# Editing a minibinder against a CspA-family cold shock protein

The target is a CspA-family cold shock protein from Actinomycetes.

Target sequence: MGIKGEVIRFDTSRGFGFVSPESGGEDVFVHVNDLLVDEGLISPGTTVEFNVEDGERGLKASDVRLAGGARSAGGSGGKSPADSAGDSDVLTLDELSAEITEALLGAVPTMTGGQVLQARQRLLKLAEEHGWVGR

Starting binder sequence: SRKAMVEWMIQLVVRELAEWYLEQKIKEAGGPELSEYEKKEITQEYPKKLLPEAREYYERMKGSGLSLITIVNGAVLGVLFQ

Predicted starting complex, target first:
Amino acid sequence: MGIKGEVIRFDTSRGFGFVSPESGGEDVFVHVNDLLVDEGLISPGTTVEFNVEDGERGLKASDVRLAGGARSAGGSGGKSPADSAGDSDVLTLDELSAEITEALLGAVPTMTGGQVLQARQRLLKLAEEHGWVGR
Amino acid sequence: SRKAMVEWMIQLVVRELAEWYLEQKIKEAGGPELSEYEKKEITQEYPKKLLPEAREYYERMKGSGLSLITIVNGAVLGVLFQ
Repeated sequence: MGIKGEVIRFDTSRGFGFVSPESGGEDVFVHVNDLLVDEGLISPGTTVEFNVEDGERGLKASDVRLAGGARSAGGSGGKSPADSAGDSDVLTLDELSAEITEALLGAVPTMTGGQVLQARQRLLKLAEEHGWVGR
Repeated sequence: SRKAMVEWMIQLVVRELAEWYLEQKIKEAGGPELSEYEKKEITQEYPKKLLPEAREYYERMKGSGLSLITIVNGAVLGVLFQ
């Protein structure tokens, strides 16, 4: 069962955005991998339909698709040159790996070096799966 | 909103690291079994204990200049290893 909402912001360079449900409430997080349509068809103000997955971790949108009237005038207007060139705020895997390592060694002194390496590996995989890092 | 994104990231990181932490404890005990009871404890009880402290840590560190991802990861691991 899907609900409808309006795209508030979608950052194609970071691969995520937010949707404001028509029913009200908090904005719902959207990852690019949960889109059923090309992200070029998604822009602020676009009305979409999506499922809300709820669980112990909070709400996120899934199966995001254009709502009924896919008559968005700009949709066929072509490939947005989109400001995708600006990835300066997104860390690469290598940069995130280094930052996490330093943060953990300084902030969590009770972890062993082996524990830091193993936890870091899982965190990097998680970040990659959810698009929190750049290439 | 940014608040919703941060909350979602914290919850994902808490789940991932709690599962990793408990897997380490089970391996140290020499058992290869991760029973349905253990899976429920990891997914239900650990996140409930970790989330409030991770949120508090995030609020303390959010002006520090560290990346959001680093703050969230540090918050969860700091709580696990208190």

Every structure and every change in binding described here is a computed prediction, with no measurement behind it.

## M5W/W8F/G78Y

What happens when three binder positions get new aromatic side chains? In helix 1, Met5 rests on the target's Phe16 and Phe18, and Trp8 on its Phe29, His130 and Trp132. Gly78, in helix 3, grazes target Val108.

Predicted binding stays about the same, so the starting design remains the running best. The candidate cannot be placed reliably on the target, leaving it unclear where the new rings go.

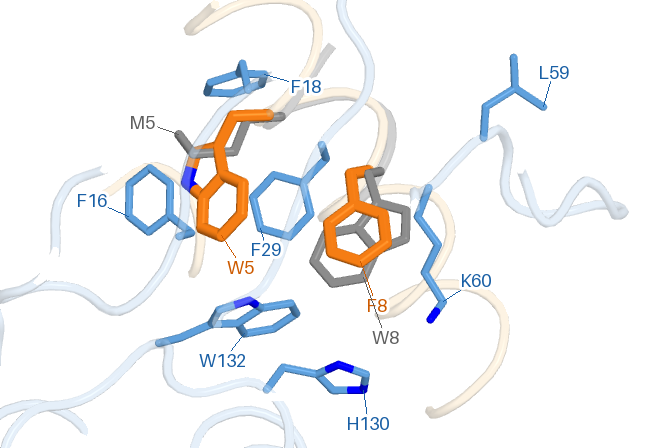
W8F and M5W on the earlier pose, with old side chains gray, new ones orange and target residues, including Phe16, Phe18, Phe29 and Trp132, blue. Throughout, dashed lines are the polar contacts of just the one model drawn; the discussion ignores those that don't recur across predictions.

## W8R/F81L

How does the binder fare without two of its aromatics? Trp8 becomes a charged arginine, and Phe81 a leucine. Phe81, in helix 3, lies against the target's Val108, Met111 and Gln115 and makes a backbone hydrogen bond with its Thr110.

The prediction hardly moves, and neither edit is kept. The new contacts are uncertain, but the tie suggests that neither ring is essential in the starting design.

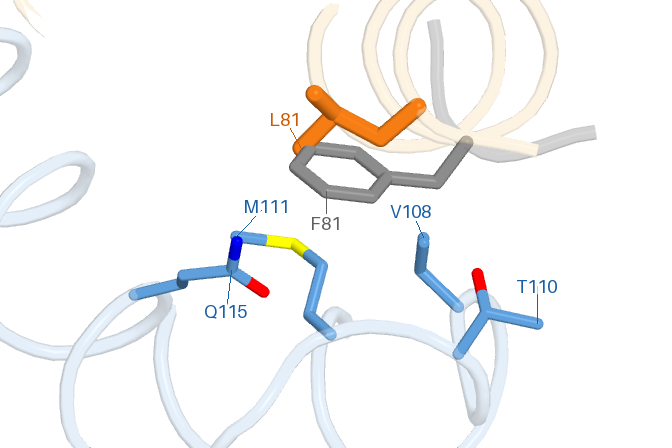
F81L on the earlier pose, beside target Val108, Thr110, Met111 and Gln115.

## A4L/W20I

Do branched aliphatic side chains suit these helix 1 positions? Ala4 only brushes the target's Phe18 and Asp27, whereas Trp20 spreads across its Gln115, Gln118, Ala119 and Arg122.

The pair is predicted to impair binding and is dropped. No dependable pose emerges. Isoleucine probably cannot cover the stretch of target helix that a broad indole ring does, though A4L may share the blame.

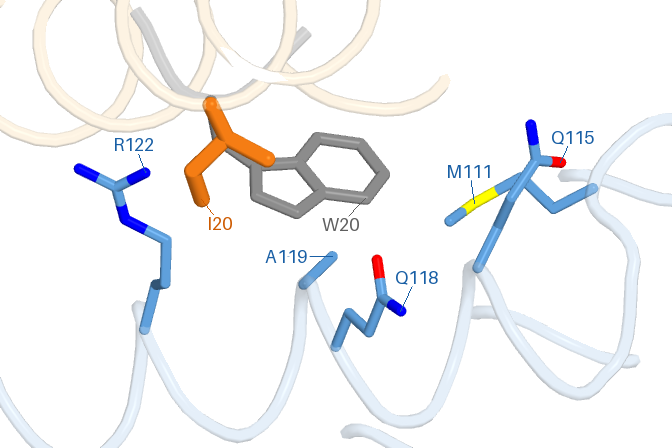
W20I on the earlier pose, facing target Gln115, Gln118, Ala119 and Arg122.

## E16S/Q24K

What if helix 1 loses an acid and gains a base? Binder Glu16 forms a salt bridge with target Arg122 and leans on target Leu126, while binder Gln24 hydrogen-bonds to target Gln118.

This candidate is predicted to impair binding, so the running best stands. Its geometry is unresolved, but serine cannot supply the salt bridge, and lysine may be a poor substitute near a helix that already carries a positive arginine.

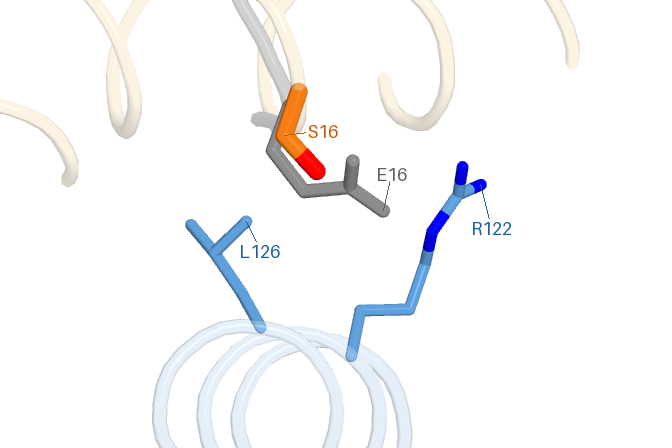
E16S on the earlier pose, next to target Arg122 and Leu126.

## W8Q/E23Y

What comes of removing a ring early in helix 1 and adding one later? Glutamine replaces Trp8, which touches target Phe29, His130 and Trp132. Tyrosine replaces Glu23, the binder's other salt-bridge partner for target Arg122.

Binding is predicted to be much as before, and the edits are left behind. There is no trustworthy pose to inspect; the Glu23 bridge may be dispensable here, or the edits may offset each other.

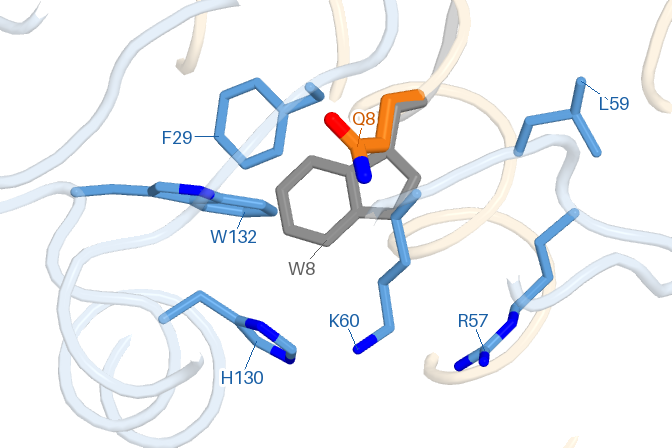
W8Q on the earlier pose, among target Phe29, His130 and Trp132.

## S1N/M9F

How does phenylalanine compare with methionine beside target Trp132? Binder Met9, in helix 1, sits against that ring. Ser1, which becomes asparagine at the binder's tip, has no lasting contact.

Together the edits are predicted to impair binding and are discarded. The candidate's placement is uncertain. A rigid ring may fit less easily than flexible methionine, although the effect of S1N cannot be separated out.

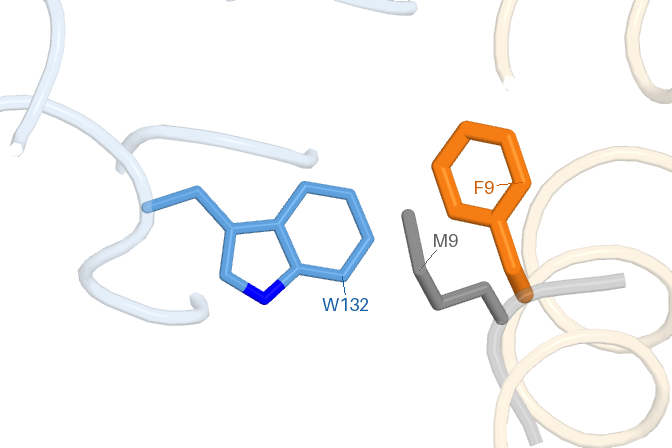
M9F beside target Trp132.

## S1V/E16L

Is a hydrophobic side chain a match for position 16? Leucine replaces the binder glutamate that meets target Arg122 and Leu126, and valine replaces the unengaged Ser1.

The combination is predicted to impair binding and is not adopted. No clear pose is available, but candidates with small, polar serine and with greasy leucine have now both lost ground. That points to the charge of Glu16, with the caveat that each carries a second edit.

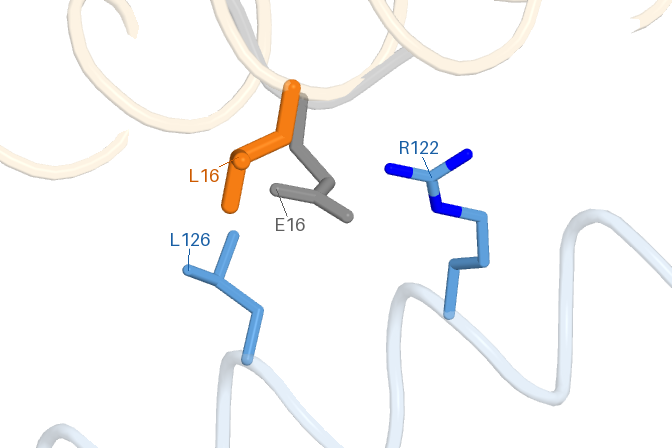
E16L on the earlier pose, with target Arg122 and Leu126.

## R2H/R15K/L51F

Do edits at the margins of the interface register? Binder Arg15, in helix 1, lies against target Arg57. Neither Arg2 in the same helix nor Leu51 in helix 2 touches the target consistently.

Predicted binding is essentially unchanged, and the running best stays. The binder shifts, and none of the new side chains holds a contact, which suggests that the touch on target Arg57 contributes little.

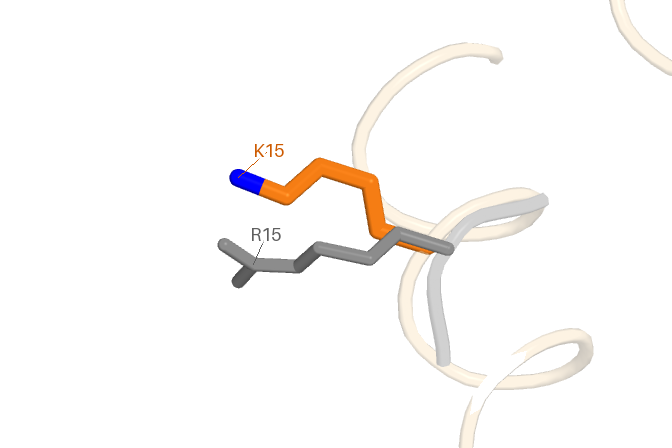
R15K with the old binder laid onto the new pose and no target residue near enough to draw.

## L12W/E23Y

What do larger aromatics do along helix 1? Binder Leu12 nestles against target Arg57, His130 and Trp132, and binder Glu23 pairs with target Arg122.

These edits are predicted to impair binding and are set aside. The new contacts cannot be read with confidence. Since E23Y also appears in a neutral candidate, suspicion falls on Trp12, which may be too bulky for the leucine's place.

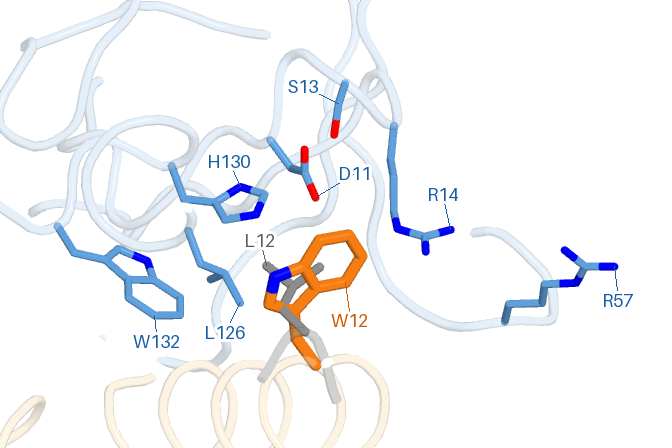
L12W surrounded by target residues including Arg57, Leu126, His130 and Trp132.

## L66E/N73H

How does the region around helix 3 respond to an acid and an imidazole ring? Binder Leu66, in the preceding loop, skims target Glu99. Asn73, within the helix, rests on target Leu123.

The candidate is predicted to impair binding and goes no further. Without a settled pose the reasons are tentative: binder Glu66 could repel target Glu99, or histidine could crowd the space that asparagine occupies.

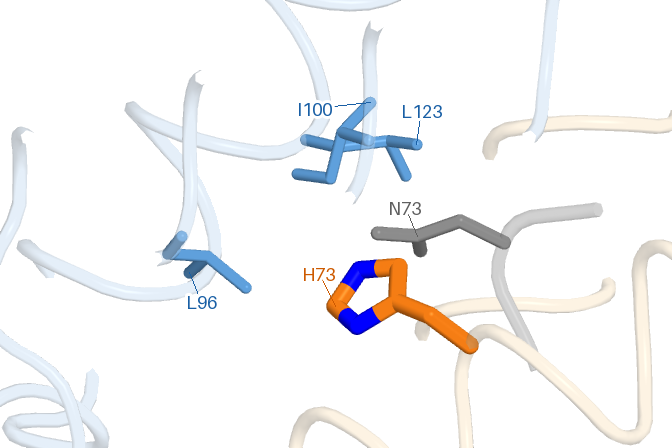
N73H near target Leu96, Ile100 and Leu123.

## K40E/G74V

What follows from reversing a charge in helix 2 and giving a helix 3 glycine a side chain? Binder Lys40 has no steady partner, and Gly74 makes only glancing contact with target Leu104 and Val108.

This pair is predicted to improve binding by a large margin and becomes the running best. The pose shifts, Val74 settles against target Ala103 and Ala107, and binder Glu16 gains contact with target Leu123. Glu40 holds no contact here, so valine is the likelier cause, though it is not tested alone. Small alanines leave room on a helix surface that a compact hydrophobic group could fill.

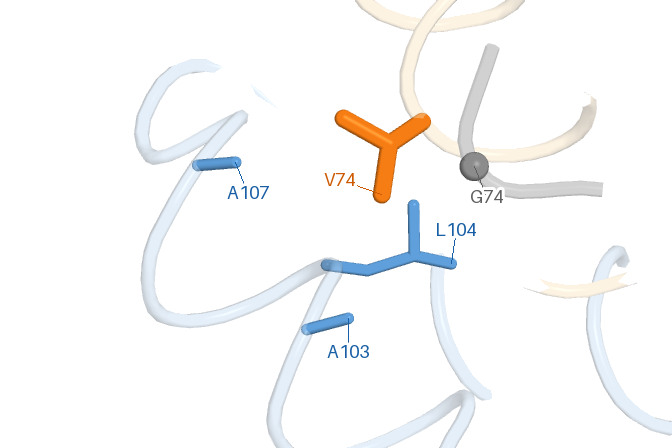
G74V by target Ala103, Leu104 and Ala107, with the old binder laid onto the new pose.

## W8R/M9N/G78S

With K40E/G74V in place, what does added polarity do? Binder Trp8 and Met9 both touch target Trp132 in this running best, and Gly78 just reaches target Val108.

The predicted result is a tie, so the edits are not taken up. In a shifted pose, Arg8 has no stable contact, Asn9 still meets target Trp132, and Ser78 brushes target Ala107 and Val108. The contact made by Trp8 again looks expendable.

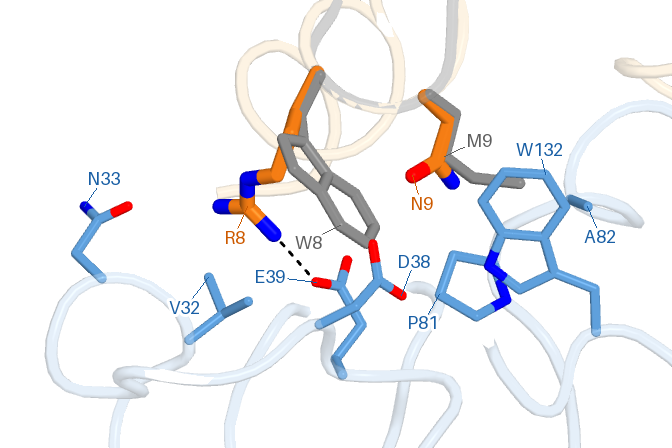
W8R and M9N near target Trp132, Asp38 and Glu39, with the old binder laid onto the new pose.

## M9N/P47M/G78S

What if M9N and G78S come with a helix 2 edit instead? Binder Met9 again starts on target Trp132 and Gly78 at the edge of target Val108, while Pro47 has no regular contact.

This set is predicted to improve binding, and all three edits join the running best. Asn9 stays on target Trp132, Ser78 lightly touches target Ala107 and Val108, and Met47 finds no partner. As the pose adjusts, binder Leu77 gains target Val108, while binder Trp8 and Ile69 leave target Trp132 and Leu96, respectively.

The contacts offer no obvious explanation. Proline disrupts helical hydrogen bonding, so replacing it may steady helix 2, but this candidate also differs from the previous one at position 8.

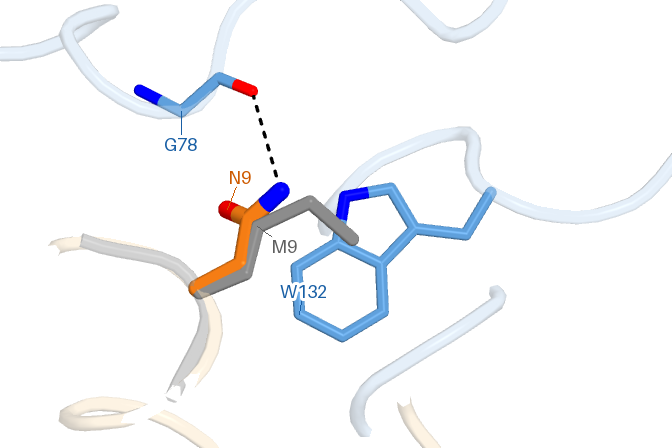
M9N beside target Trp132 and Gly78, with the old binder laid onto the new pose.

## E23Q/V74L/L77I

How much do chemically conservative swaps matter? Binder Glu23 bridges to target Arg122. In helix 3, Val74 sits on the target's Ala103 and Ala107, and Leu77 on its Leu104, Val108 and Met111.

The trio is predicted to impair binding severely and is rejected. No reliable pose remains. A longer side chain at 74 and a β-branched one at 77 may spoil the close fit between helices, and glutamine gives up the charge at 23.

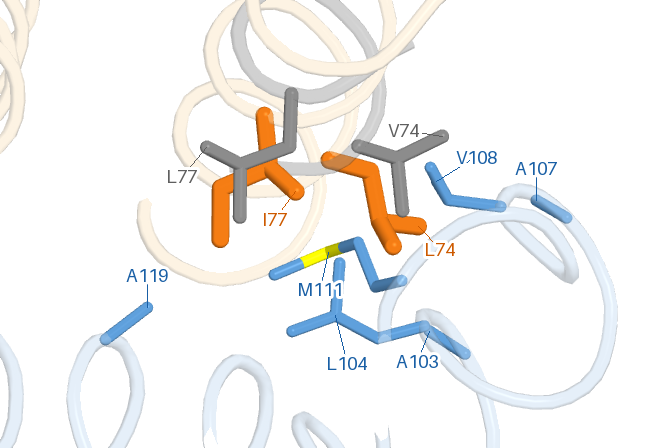
L77I and V74L on the earlier pose, against target Ala103, Leu104, Ala107, Val108 and Met111.

## Q11G/E41D/V74L

How does V74L behave in different company? It again replaces the valine on target Ala103 and Ala107, now alongside edits to binder Gln11 in helix 1 and Glu41 in helix 2, neither of which steadily engages the target.

Here too the edits are predicted to impair binding greatly, and none is kept. The pose is uncertain, but the shared V74L suggests that leucine is too long for this spot. Glycine at 11 could also destabilize helix 1.

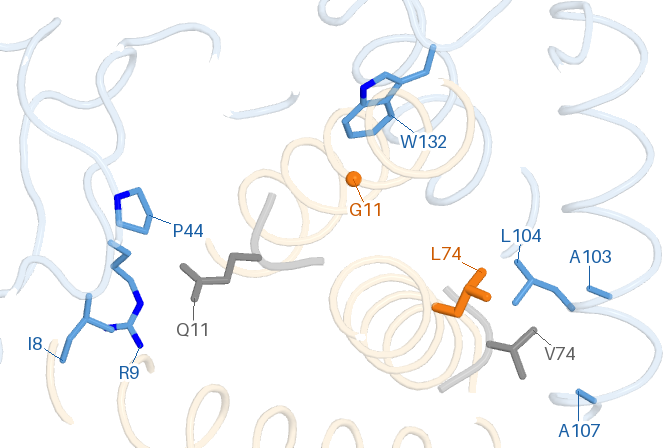
V74L and Q11G on the earlier pose, with target Ala103, Ala107, Arg9 and Trp132.

## W8A/T70R

What happens when one side chain shrinks and another grows? Binder Trp8 no longer has a steady contact. Thr70, in helix 3, both presses against target Glu99 and hydrogen-bonds to it.

The change is predicted to impair binding, leaving the running best as it is. Ala8 remains unengaged, and Arg70 lies on target Ala103 instead of pairing with Glu99. The binder shifts: its Val13 and Glu16 lose target Leu123, and its Leu66 loses target Glu99. Threonine's short hydrogen-bonding side chain seems to suit this site better than a long one of complementary charge.

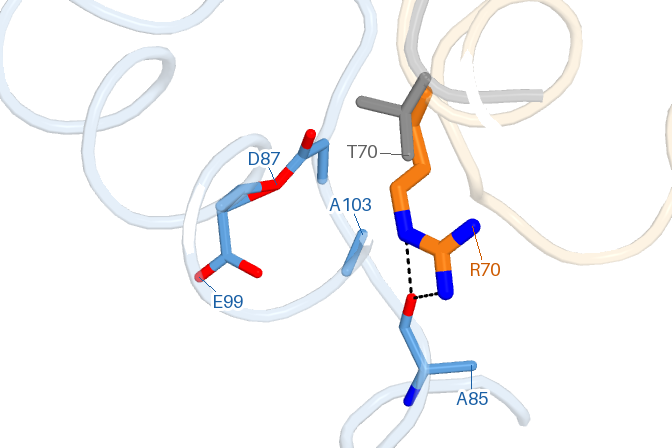
T70R near target Glu99 and Ala103, with the old binder laid onto the new pose.

## L12N/V13Y

Can neighbors in helix 1 trade aliphatic side chains for an amide and a phenol? Leu12 touches the target's His130 and Trp132, and Val13 its Leu123 and Trp132.

This candidate is predicted to impair binding sharply and is dropped. Asn12 only grazes target Leu126 and Trp132, while Tyr13 contacts both, plus target Leu123. In the altered pose, binder Leu17 gains target Ala119, and binder Ile69 and Thr70 gain target Ile100, but Ile69 loses target Trp132 and Leu77 loses target Val108. The gains apparently cannot make up for the lost leucine packing, and tyrosine may wedge the binder out of position.

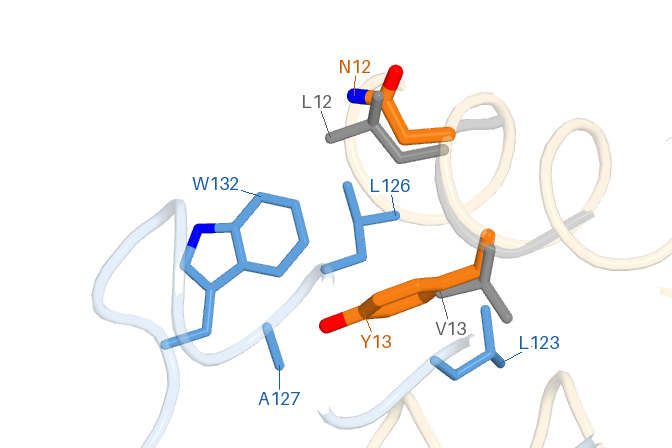
V13Y and L12N by target Leu123, Leu126, Ala127 and Trp132, with the old binder laid onto the new pose.

## W8R/N9R

What do adjacent arginines bring to helix 1? Binder Trp8 has no lasting partner, and Asn9 touches target Trp132.

The pair is predicted to improve binding and becomes the running best. Arg8 holds no contact, Arg9 lies against target Trp132, and binder Ile69 regains target Leu96. Arginine's long chain and flat, positive tip can suit an indole ring, and W8R otherwise appears only in neutral candidates. N9R is therefore the likelier contributor, though it is not isolated.

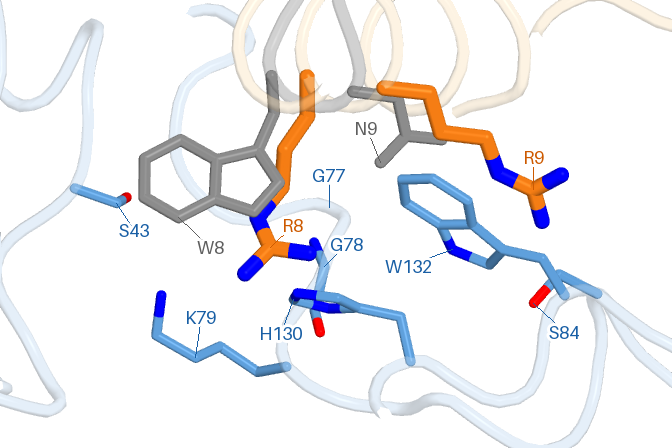
W8R and N9R near target residues including His130 and Trp132.

## The overall best: W8R/M9R/K40E/P47M/G74V/G78S

Taken together, these edits are predicted to improve binding greatly over the start, with a confidently modelled interface.

Final binder sequence: SRKAMVERRIQLVVRELAEWYLEQKIKEAGGPELSEYEKEEITQEYMKKLLPEAREYYERMKGSGLSLITIVNVAVLSVLFQ

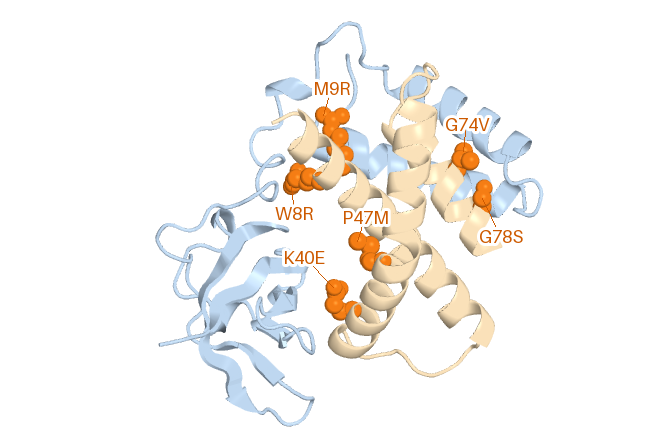
The final complex, with the target pale blue, the binder pale orange and side chains that differ from the start as orange spheres.

## What this target wants from a binder

The predictions favor closely fitted hydrophobic side chains along the target's helices. Binder Val74 covers target Ala103 and Ala107, Leu77 meets target Leu104, Val108 and Met111, and Leu12 and Val13 sit against target Trp132. Beside that ring, arginine appears to suit binder position 9, while position 8 needs no aromatic.

Around this core, they favor an acid at binder position 16 for target Arg122, a broad tryptophan at 20, and a short hydrogen-bonding threonine at 70 for target Glu99. In the final model, binder Glu19 and Glu23 also pair with target Arg122, and binder Tyr37, Glu40 and Gln44 cover the target's Phe16, Phe18 and Phe29 patch, although no candidate isolates those contacts. A proline-free helix 2 may help as well.

Because the edits come in groups, the cautions are inferences. The predictions disfavor leucine at binder position 74, bulky or polar replacements at 12 and 13, phenylalanine at 9, arginine at 70, and loss of the charge at 16 or the ring at 20. On this surface, the size and shape of a side chain seem to count as much as its hydrophobicity.